# An antibody Fv against acylphosphatase

The target is acylphosphatase: MIKQIKIKVYGQVQMVMFRDSVRRQAKKLGLTGWVKNEPDDTVQIFAEGDEEGLKELVKWCYNGPVLARVDKIDVEWGEATGKFDKFKIE

The starting Fv, numbered sequentially along each chain, is: VH: EVQLLESGGGLVQPGGSLRLSCAASGFTFADTAMYWVRQAPGKGLEWVSSISSGSSYIYYADSVKGRFTISRDNSKNTLYLQMNSLRAEDTAVYYCARWFTLDDFDDDDYWGQGTLVTVSS VL: DIQMTQSPSSLSASVGDRVTITCRASQSVLDFLNWYQQKPGKAPKLLIYAGSGLQSGVPSRFSGSGSGTDFTLTISSLQPEDFATYYCQQDIEYRLTFGQGTKLEIK

Co-folded model of the target and the binder:
């Protein structure tokens, strides 16, 4: 089932290659969308694809890359738009 | 076109202070972590300090900790380095830089041209 | 801190030579390792990202390899404009560290 997810990641998550690591995970999982640093020091992810792949991305985000410290994540599920053909860093 | 333009370098006596500025354009500054790197004459590159997009996470090299303060003003697209208690070994070209991502493969510059700080009696 | 050790510190070579420069990290940086070229009076220029990715506009005679702790920059056939100082740099974390540099001189 194709779904959409928005993930907001809190913690020491910038300057630890978080966005690059998310893109690698998304590509591995066949997901499309984007990841972006935010001015509030968070990382925002918007992903679409198979529901099981999205769940695996969420599971990965609880820890992130090796040197990140993830304090919490906020997750919002929705219906896929079908507007993305790749996963990019914004 | 990405541009990073450092300014504020000059000649200063030991124990003195300088404030470096880095004017940024051509990218979304407020979403970008930033850092300073320096290079003493004839020497290699040395990381000085890093700052997150919202300034909640700030880090310093041991050689400058307690003397230098990194800051940013996202409304002015400007990065700063306040340098206090300057020593001769702080003499270097100081580069402002934006955090690199693997999607930043275009011809864009990641580092400014540098500004020279000379600490001498 | 993650220490980056380059070898050699300097070398002399002739136009047309194949040159290799190595970089060793004190702990794994995965593939988050960049190579820079610097000419006198200029800011460093990115050549290689993520261990092996070739930056836009960089000639294909430059290549990078390795992962984890051991990385190599190779120039397959030296050109006159390649005589410069080369630095490796890890960016796996906010405490960026550089190798000490390798000065490549004309023989």

Nothing here is measured in a laboratory: every structure and every effect on binding is a computed prediction.

## CDR-H2 and CDR-L3

The first variant combines heavy Ile51→Phe with light Glu93→Ile. Heavy Ile51 only grazes target Met15, while light Glu93 rests against target Leu67. On the predictions, the pair is a large loss for binding. No reliable bound arrangement emerges, so neither mutation can be singled out, and the starting design remains the current lead.

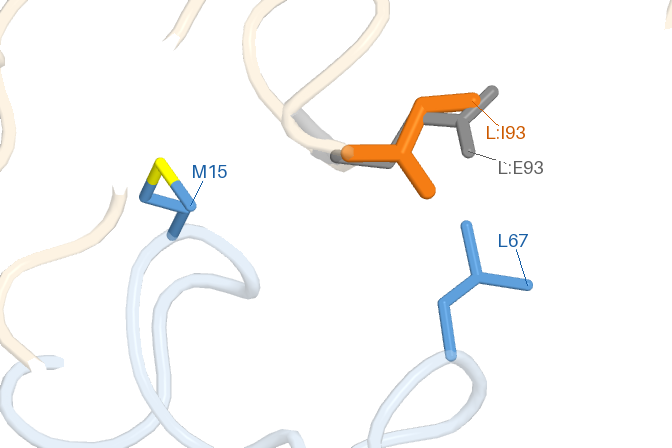
Light Glu93→Ile near target Met15 and Leu67, overlaid on the earlier pose, with the old side chain gray, the new one orange and the target's residues blue. Throughout, dashed lines are the polar contacts of just the one model drawn; a bond that most other predictions lack is treated as absent in the text.

Heavy Ser53→Asn replaces a serine that hydrogen-bonds to target Gln14 through its side chain, and to target Gln14 and Asp41 through its backbone. With this mutation applied, predicted binding is sharply reduced. The Fv can no longer be placed with confidence. Asparagine is also polar, but its longer amide probably cannot reproduce the geometry of a short hydroxyl side chain.

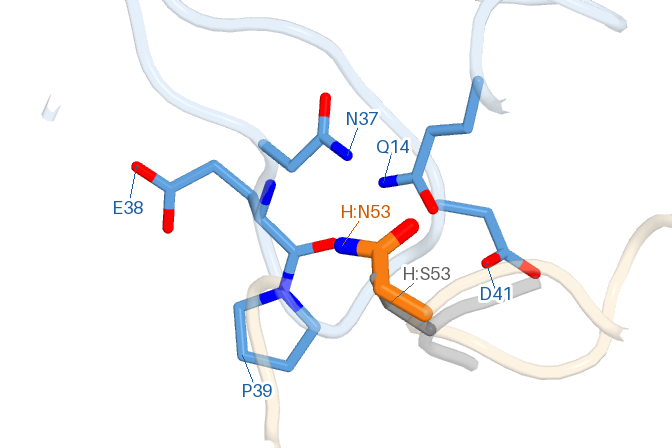
Heavy Ser53→Asn, overlaid on the earlier pose, with target Gln14, Pro39 and Asp41.

## CDR-H3 and the target helix

Heavy Leu102→Ser changes a residue that lies against target Asp20 and makes a backbone hydrogen bond to it. With serine in place, the target is predicted to be engaged better than by the current lead. The new hydroxyl hydrogen-bonds to target Asp20 and Arg23, and elsewhere the backbone of heavy Ser55 gains a bond to target Asp41. This charged helix face seems to suit a small polar group better than a hydrocarbon. The mutation is carried forward.

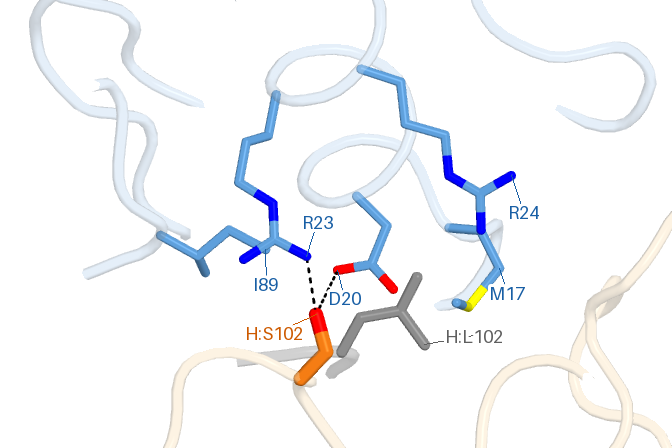
Heavy Leu102→Ser beside target Asp20, Arg23 and Arg24.

## The CDR-H2 turn around target Asp41

Heavy Ile51→Met comes together with heavy Ser56→Val. The isoleucine lies at the fringe of target Met15, whereas the serine sits against target Asp41 and bonds to it through both backbone and hydroxyl. Should these mutations be adopted, the target is expected to be held far more weakly. No dependable complex is obtained. Valine's lack of a hydroxyl for the carboxylate is a plausible cause, though the methionine may contribute.

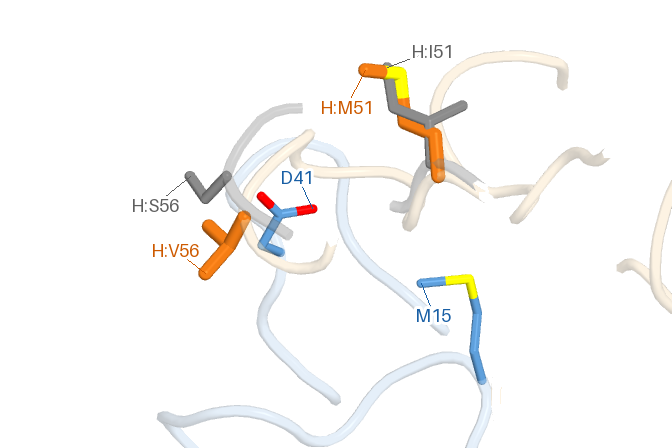
Heavy Ser56→Val and Ile51→Met, overlaid on the earlier pose, with target Met15 and Asp41.

Heavy Ser53→Gly removes the hydroxyl that bonds to target Gln14. It is paired with light Tyr94→Lys, at a residue that covers target Met15 and bonds to it backbone to backbone. This variant is computed to bind far less strongly than the current lead. Its position on the target is uncertain. Glycine may loosen the turn, and lysine puts a charge where a ring meets a nonpolar side chain, but the two effects cannot be separated.

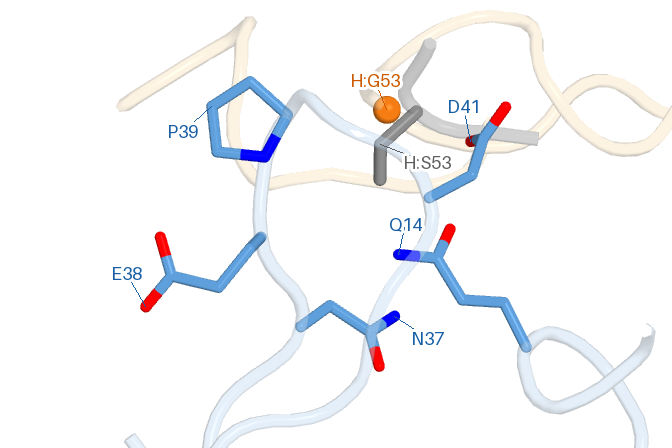
Heavy Ser53→Gly, overlaid on the earlier pose, with target Gln14, Pro39 and Asp41.

Heavy Ser52→Tyr alters another hydrogen-bond partner of target Asp41. As modelled, the mutation is a severe loss for binding. The variant finds no convincing placement. Tyrosine keeps a hydroxyl but carries it at the far end of a bulky ring, which probably overshoots the carboxylate and crowds the interface.

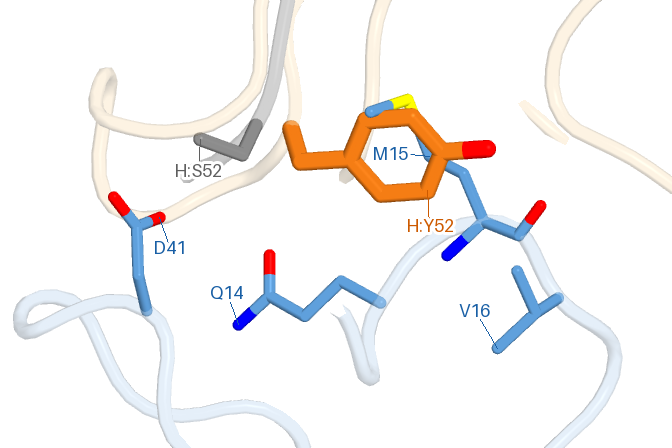
Heavy Ser52→Tyr, overlaid on the earlier pose, with target Gln14, Met15 and Asp41.

Heavy Gly54→Asn adds a side chain where the backbone bonds to target Asp41 and to the backbone of target Pro39. With asparagine here, binding is expected to be greatly reduced. There is no trustworthy structure to inspect. Glycine allows close approach and backbone angles that most residues resist, and this turn may depend on either property.

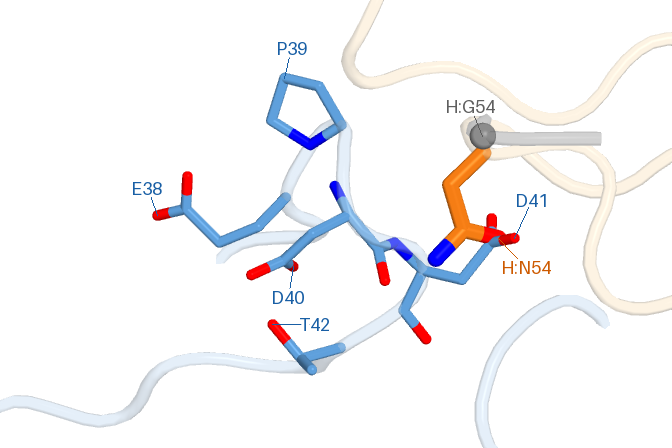
Heavy Gly54→Asn, overlaid on the earlier pose, with target Pro39, Asp40 and Asp41.

Heavy Ser52→Ile and heavy Gly54→Thr change both of these partners of target Asp41 at once. With the pair in place, the modelled target is engaged far worse than by the current lead. The bound arrangement is again unresolved. Both new side chains branch close to the backbone, so the result is consistent with a turn that has little spare room.

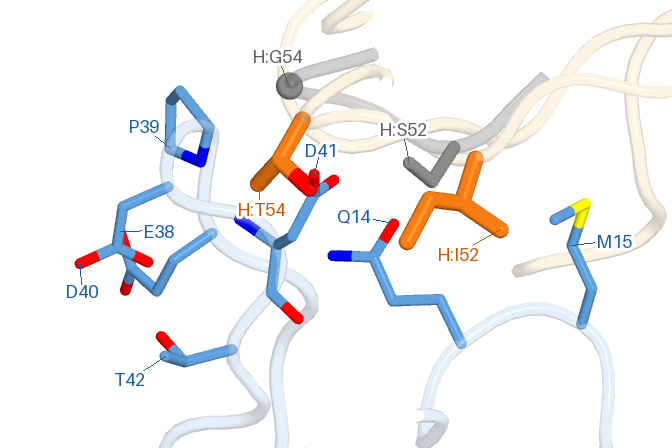
Heavy Ser52→Ile and Gly54→Thr, overlaid on the earlier pose, with target Gln14, Pro39 and Asp41.

## The surroundings of target Met15

Heavy Ile51→Leu, at the edge of target Met15, is combined with light Ile92→Ser, which replaces a side chain resting on target Leu67. Should both be adopted, the target is predicted to be held more weakly. Heavy Leu51 makes the same marginal contact as before, while light Ser92 only skims target Met15, Val16, Met17 and Leu67. The lost nonpolar packing is the likelier cause, although no variant isolates it.

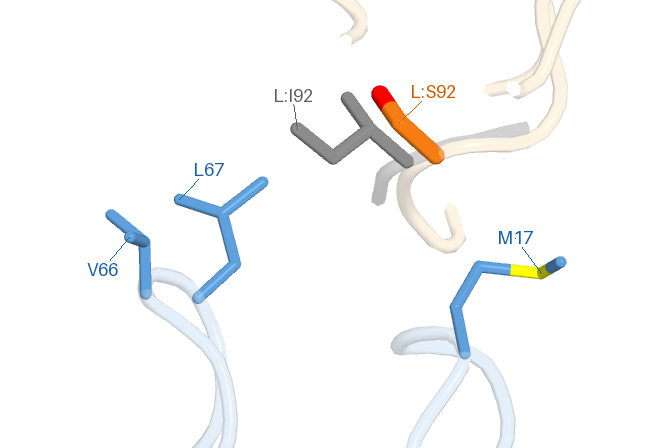
Light Ile92→Ser beside target Met17, Val66 and Leu67.

Heavy Ser50→Leu enlarges a residue in slight contact with target Met15. The variant is predicted to bind much less strongly than the current lead. It cannot be positioned reliably. Leucine is ordinarily a good partner for methionine, so the likely obstacle is lack of space.

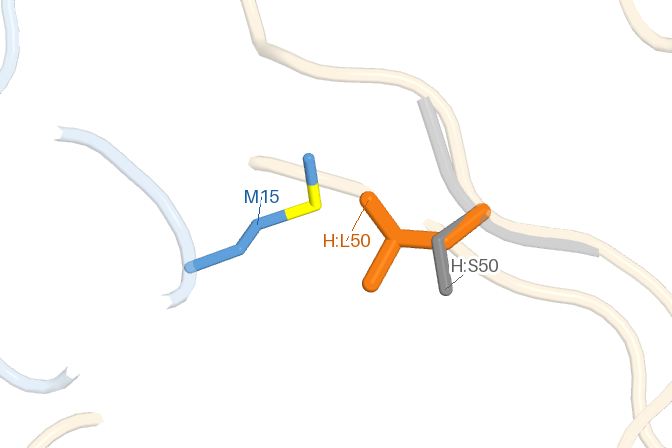
Heavy Ser50→Leu, overlaid on the earlier pose, with target Met15.

Heavy Trp99→Glu exchanges a CDR-H3 ring lying against target Met15 for an acidic side chain. By the computation, this is a large gain for binding. Heavy Glu99 still lies against target Met15, but it also hydrogen-bonds to that residue's backbone and to target Asn37, and forms a salt bridge with target Arg19. Elsewhere, heavy Tyr35 closes on target Met15, and the backbone of heavy Ser102 bonds to target Asp20. The carboxylate apparently satisfies polar groups around the methionine that an aromatic ring leaves unpaired. This variant becomes the current lead.

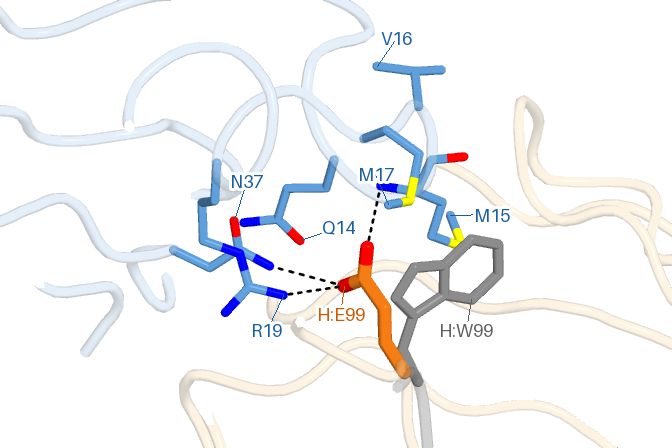
Heavy Trp99→Glu among target Met15, Arg19 and Asn37.

## Contacts with target Gln14, Met17 and Asp41

Heavy Ser53→Thr adds a methyl group to the residue bonded to target Gln14 and Asp41. It comes with light Asp91→Asn, at a residue that hardly reaches target Met17. With both applied, predicted binding is enhanced. Heavy Thr53 keeps the serine's bonds, adds others to the backbones of target Glu38 and Asp41, and nestles against target Gln14 and Pro39. Light Asn91 and heavy Phe100 now press on target Met17, and heavy Thr101 bonds to target Asp20. A better-filled turn and the removal of a charge beside methionine could each help. Their shares are unknown, and both mutations are carried forward.

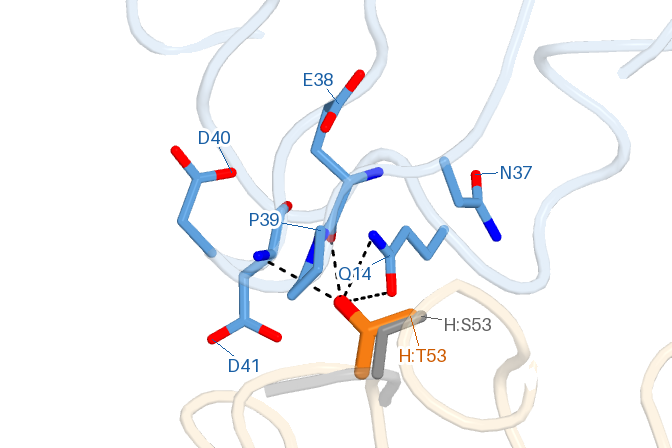
Heavy Ser53→Thr among target Gln14, Glu38, Pro39 and Asp41.

Heavy Ser52→Lys puts a positive charge in place of a hydroxyl bonded to target Asp41. With lysine in place, the target is expected to be engaged far worse than by the current lead. No credible complex results, despite the complementary charges. As with tyrosine and isoleucine here, the side chain is probably too large for the site.

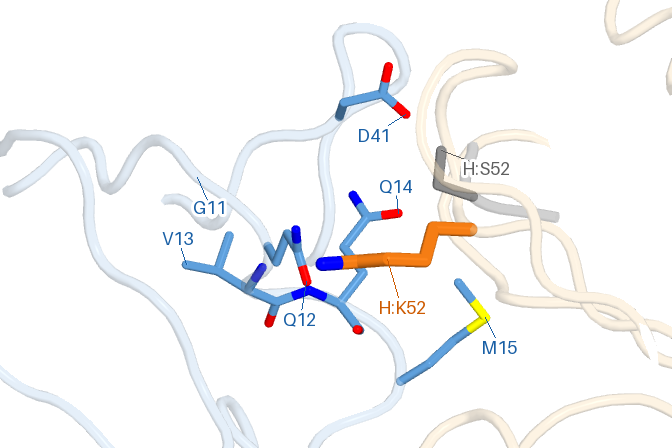
Heavy Ser52→Lys, overlaid on the earlier pose, with target Gln12, Gln14, Met15 and Asp41.

Heavy Phe100→Leu replaces the ring that leans on target Met17. Should it be adopted, the target is predicted to be held about equally tightly. The leucine only brushes target Met17 and Asp20, and heavy Thr101 loses its bond to target Asp20, which suggests that these contacts contribute little. The current lead keeps its phenylalanine.

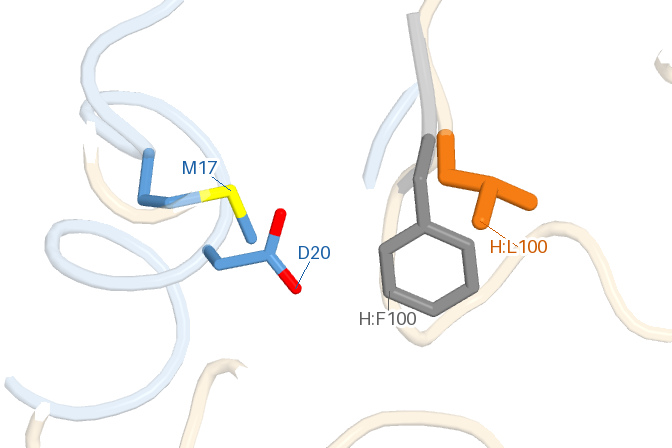
Heavy Phe100→Leu beside target Met17 and Asp20.

Heavy Thr53→Ile removes the hydroxyl that bonds to target Gln14 and to the backbones of target Glu38 and Asp41. Alongside it, light Ala50→Leu enlarges a CDR-L2 residue just within reach of target Arg24. The variant is computed to bind far less strongly than the current lead. Heavy Ile53 keeps its backbone bonds and fits against target Gln14, Asn37, Glu38 and Pro39, but the side-chain bonds are gone. Target Pro39 also loses its contact with heavy Ala30 and its backbone bond with heavy Gly54. Light Leu50 merely grazes target Met17 and Arg24. Packing seems a poor substitute for the hydroxyl, though the light-chain mutation may share the blame.

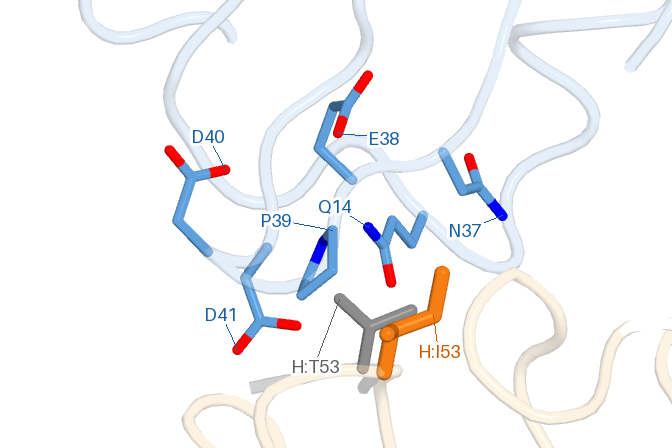
Heavy Thr53→Ile among target Gln14, Asn37, Glu38, Pro39 and Asp41.

## Between target Met15 and Asn37

Heavy Ala33→Thr enlarges a CDR-H1 residue whose methyl group touches target Met15. In the prediction, this is a loss for binding. The threonine contacts both target Gln14 and Met15, but heavy Glu99 loses its packing and hydrogen bond with target Met15, as well as its bond to target Asn37. The added bulk appears to displace a more valuable neighbour, and alanine is retained.

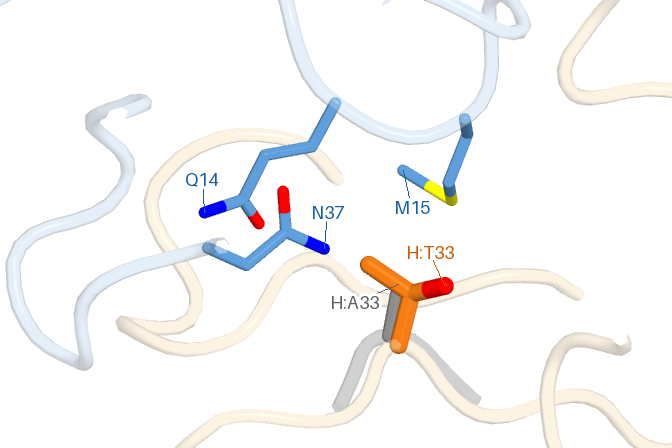
Heavy Ala33→Thr beside target Gln14, Met15 and Asn37.

Heavy Glu99→Phe puts an aromatic ring in place of the acid that links target Met15, Arg19 and Asn37. With this mutation applied, computed binding is reduced. The phenylalanine makes no persistent contact with the target. Heavy Tyr59, Phe100 and Thr101 also lose their respective contacts with target Gln12, Met17 and Asp20. Like the comparison with tryptophan, this suggests that the site values charge and hydrogen bonding above nonpolar bulk. Glutamate stays.

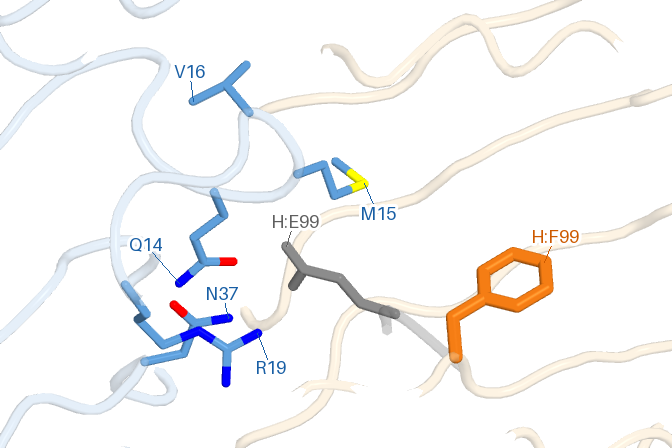
Heavy Glu99→Phe among target Met15, Arg19 and Asn37.

## The interface as a whole

The highest-ranked design carries heavy Ser53→Thr, Trp99→Glu and Leu102→Ser, together with light Asp91→Asn. Its interface is modelled with confidence, and it is predicted to bind far better than the starting design.

Its sequence is: VH: EVQLLESGGGLVQPGGSLRLSCAASGFTFADTAMYWVRQAPGKGLEWVSSISTGSSYIYYADSVKGRFTISRDNSKNTLYLQMNSLRAEDTAVYYCAREFTSDDFDDDDYWGQGTLVTVSS VL: DIQMTQSPSSLSASVGDRVTITCRASQSVLDFLNWYQQKPGKAPKLLIYAGSGLQSGVPSRFSGSGSGTDFTLTISSLQPEDFATYYCQQNIEYRLTFGQGTKLEIK

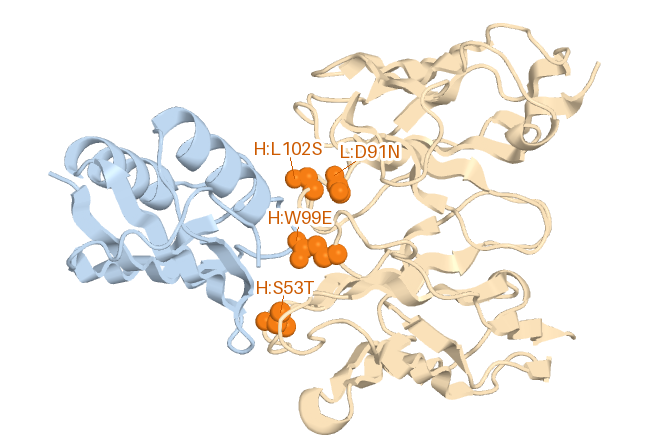
The whole final complex, with the target pale blue, the binder pale orange and the side chains that differ from the start as orange spheres.

Around target Gln14, Pro39 and Asp41, the predictions favor a compact CDR-H2 turn that binds through backbone groups and short hydroxyl side chains. That means serine at heavy 52, threonine or serine at heavy 53 and glycine at heavy 54. Serine at heavy 56 probably belongs in this group, although it is changed only alongside another residue.

Around target Met15, they favor glutamate at heavy 99, where it can pair with target Arg19 and Asn37, and small residues at heavy 33 and 50. On the helix, they favor a small hydrogen-bonding residue at heavy 102, facing target Asp20, while heavy 100 accepts either phenylalanine or leucine. The light-chain evidence comes entirely from paired mutations, but it is consistent with a neutral residue at 91 beside target Met17, a nonpolar one at 92 against target Leu67, and tyrosine at 94 over target Met15.

The predictions argue against large side chains in the CDR-H2 turn, removal of its hydroxyls, crowding beside target Met15 and aromatic rings at heavy 99. In the tight parts of this interface, a matching charge or polarity appears to help only when the side chain also fits.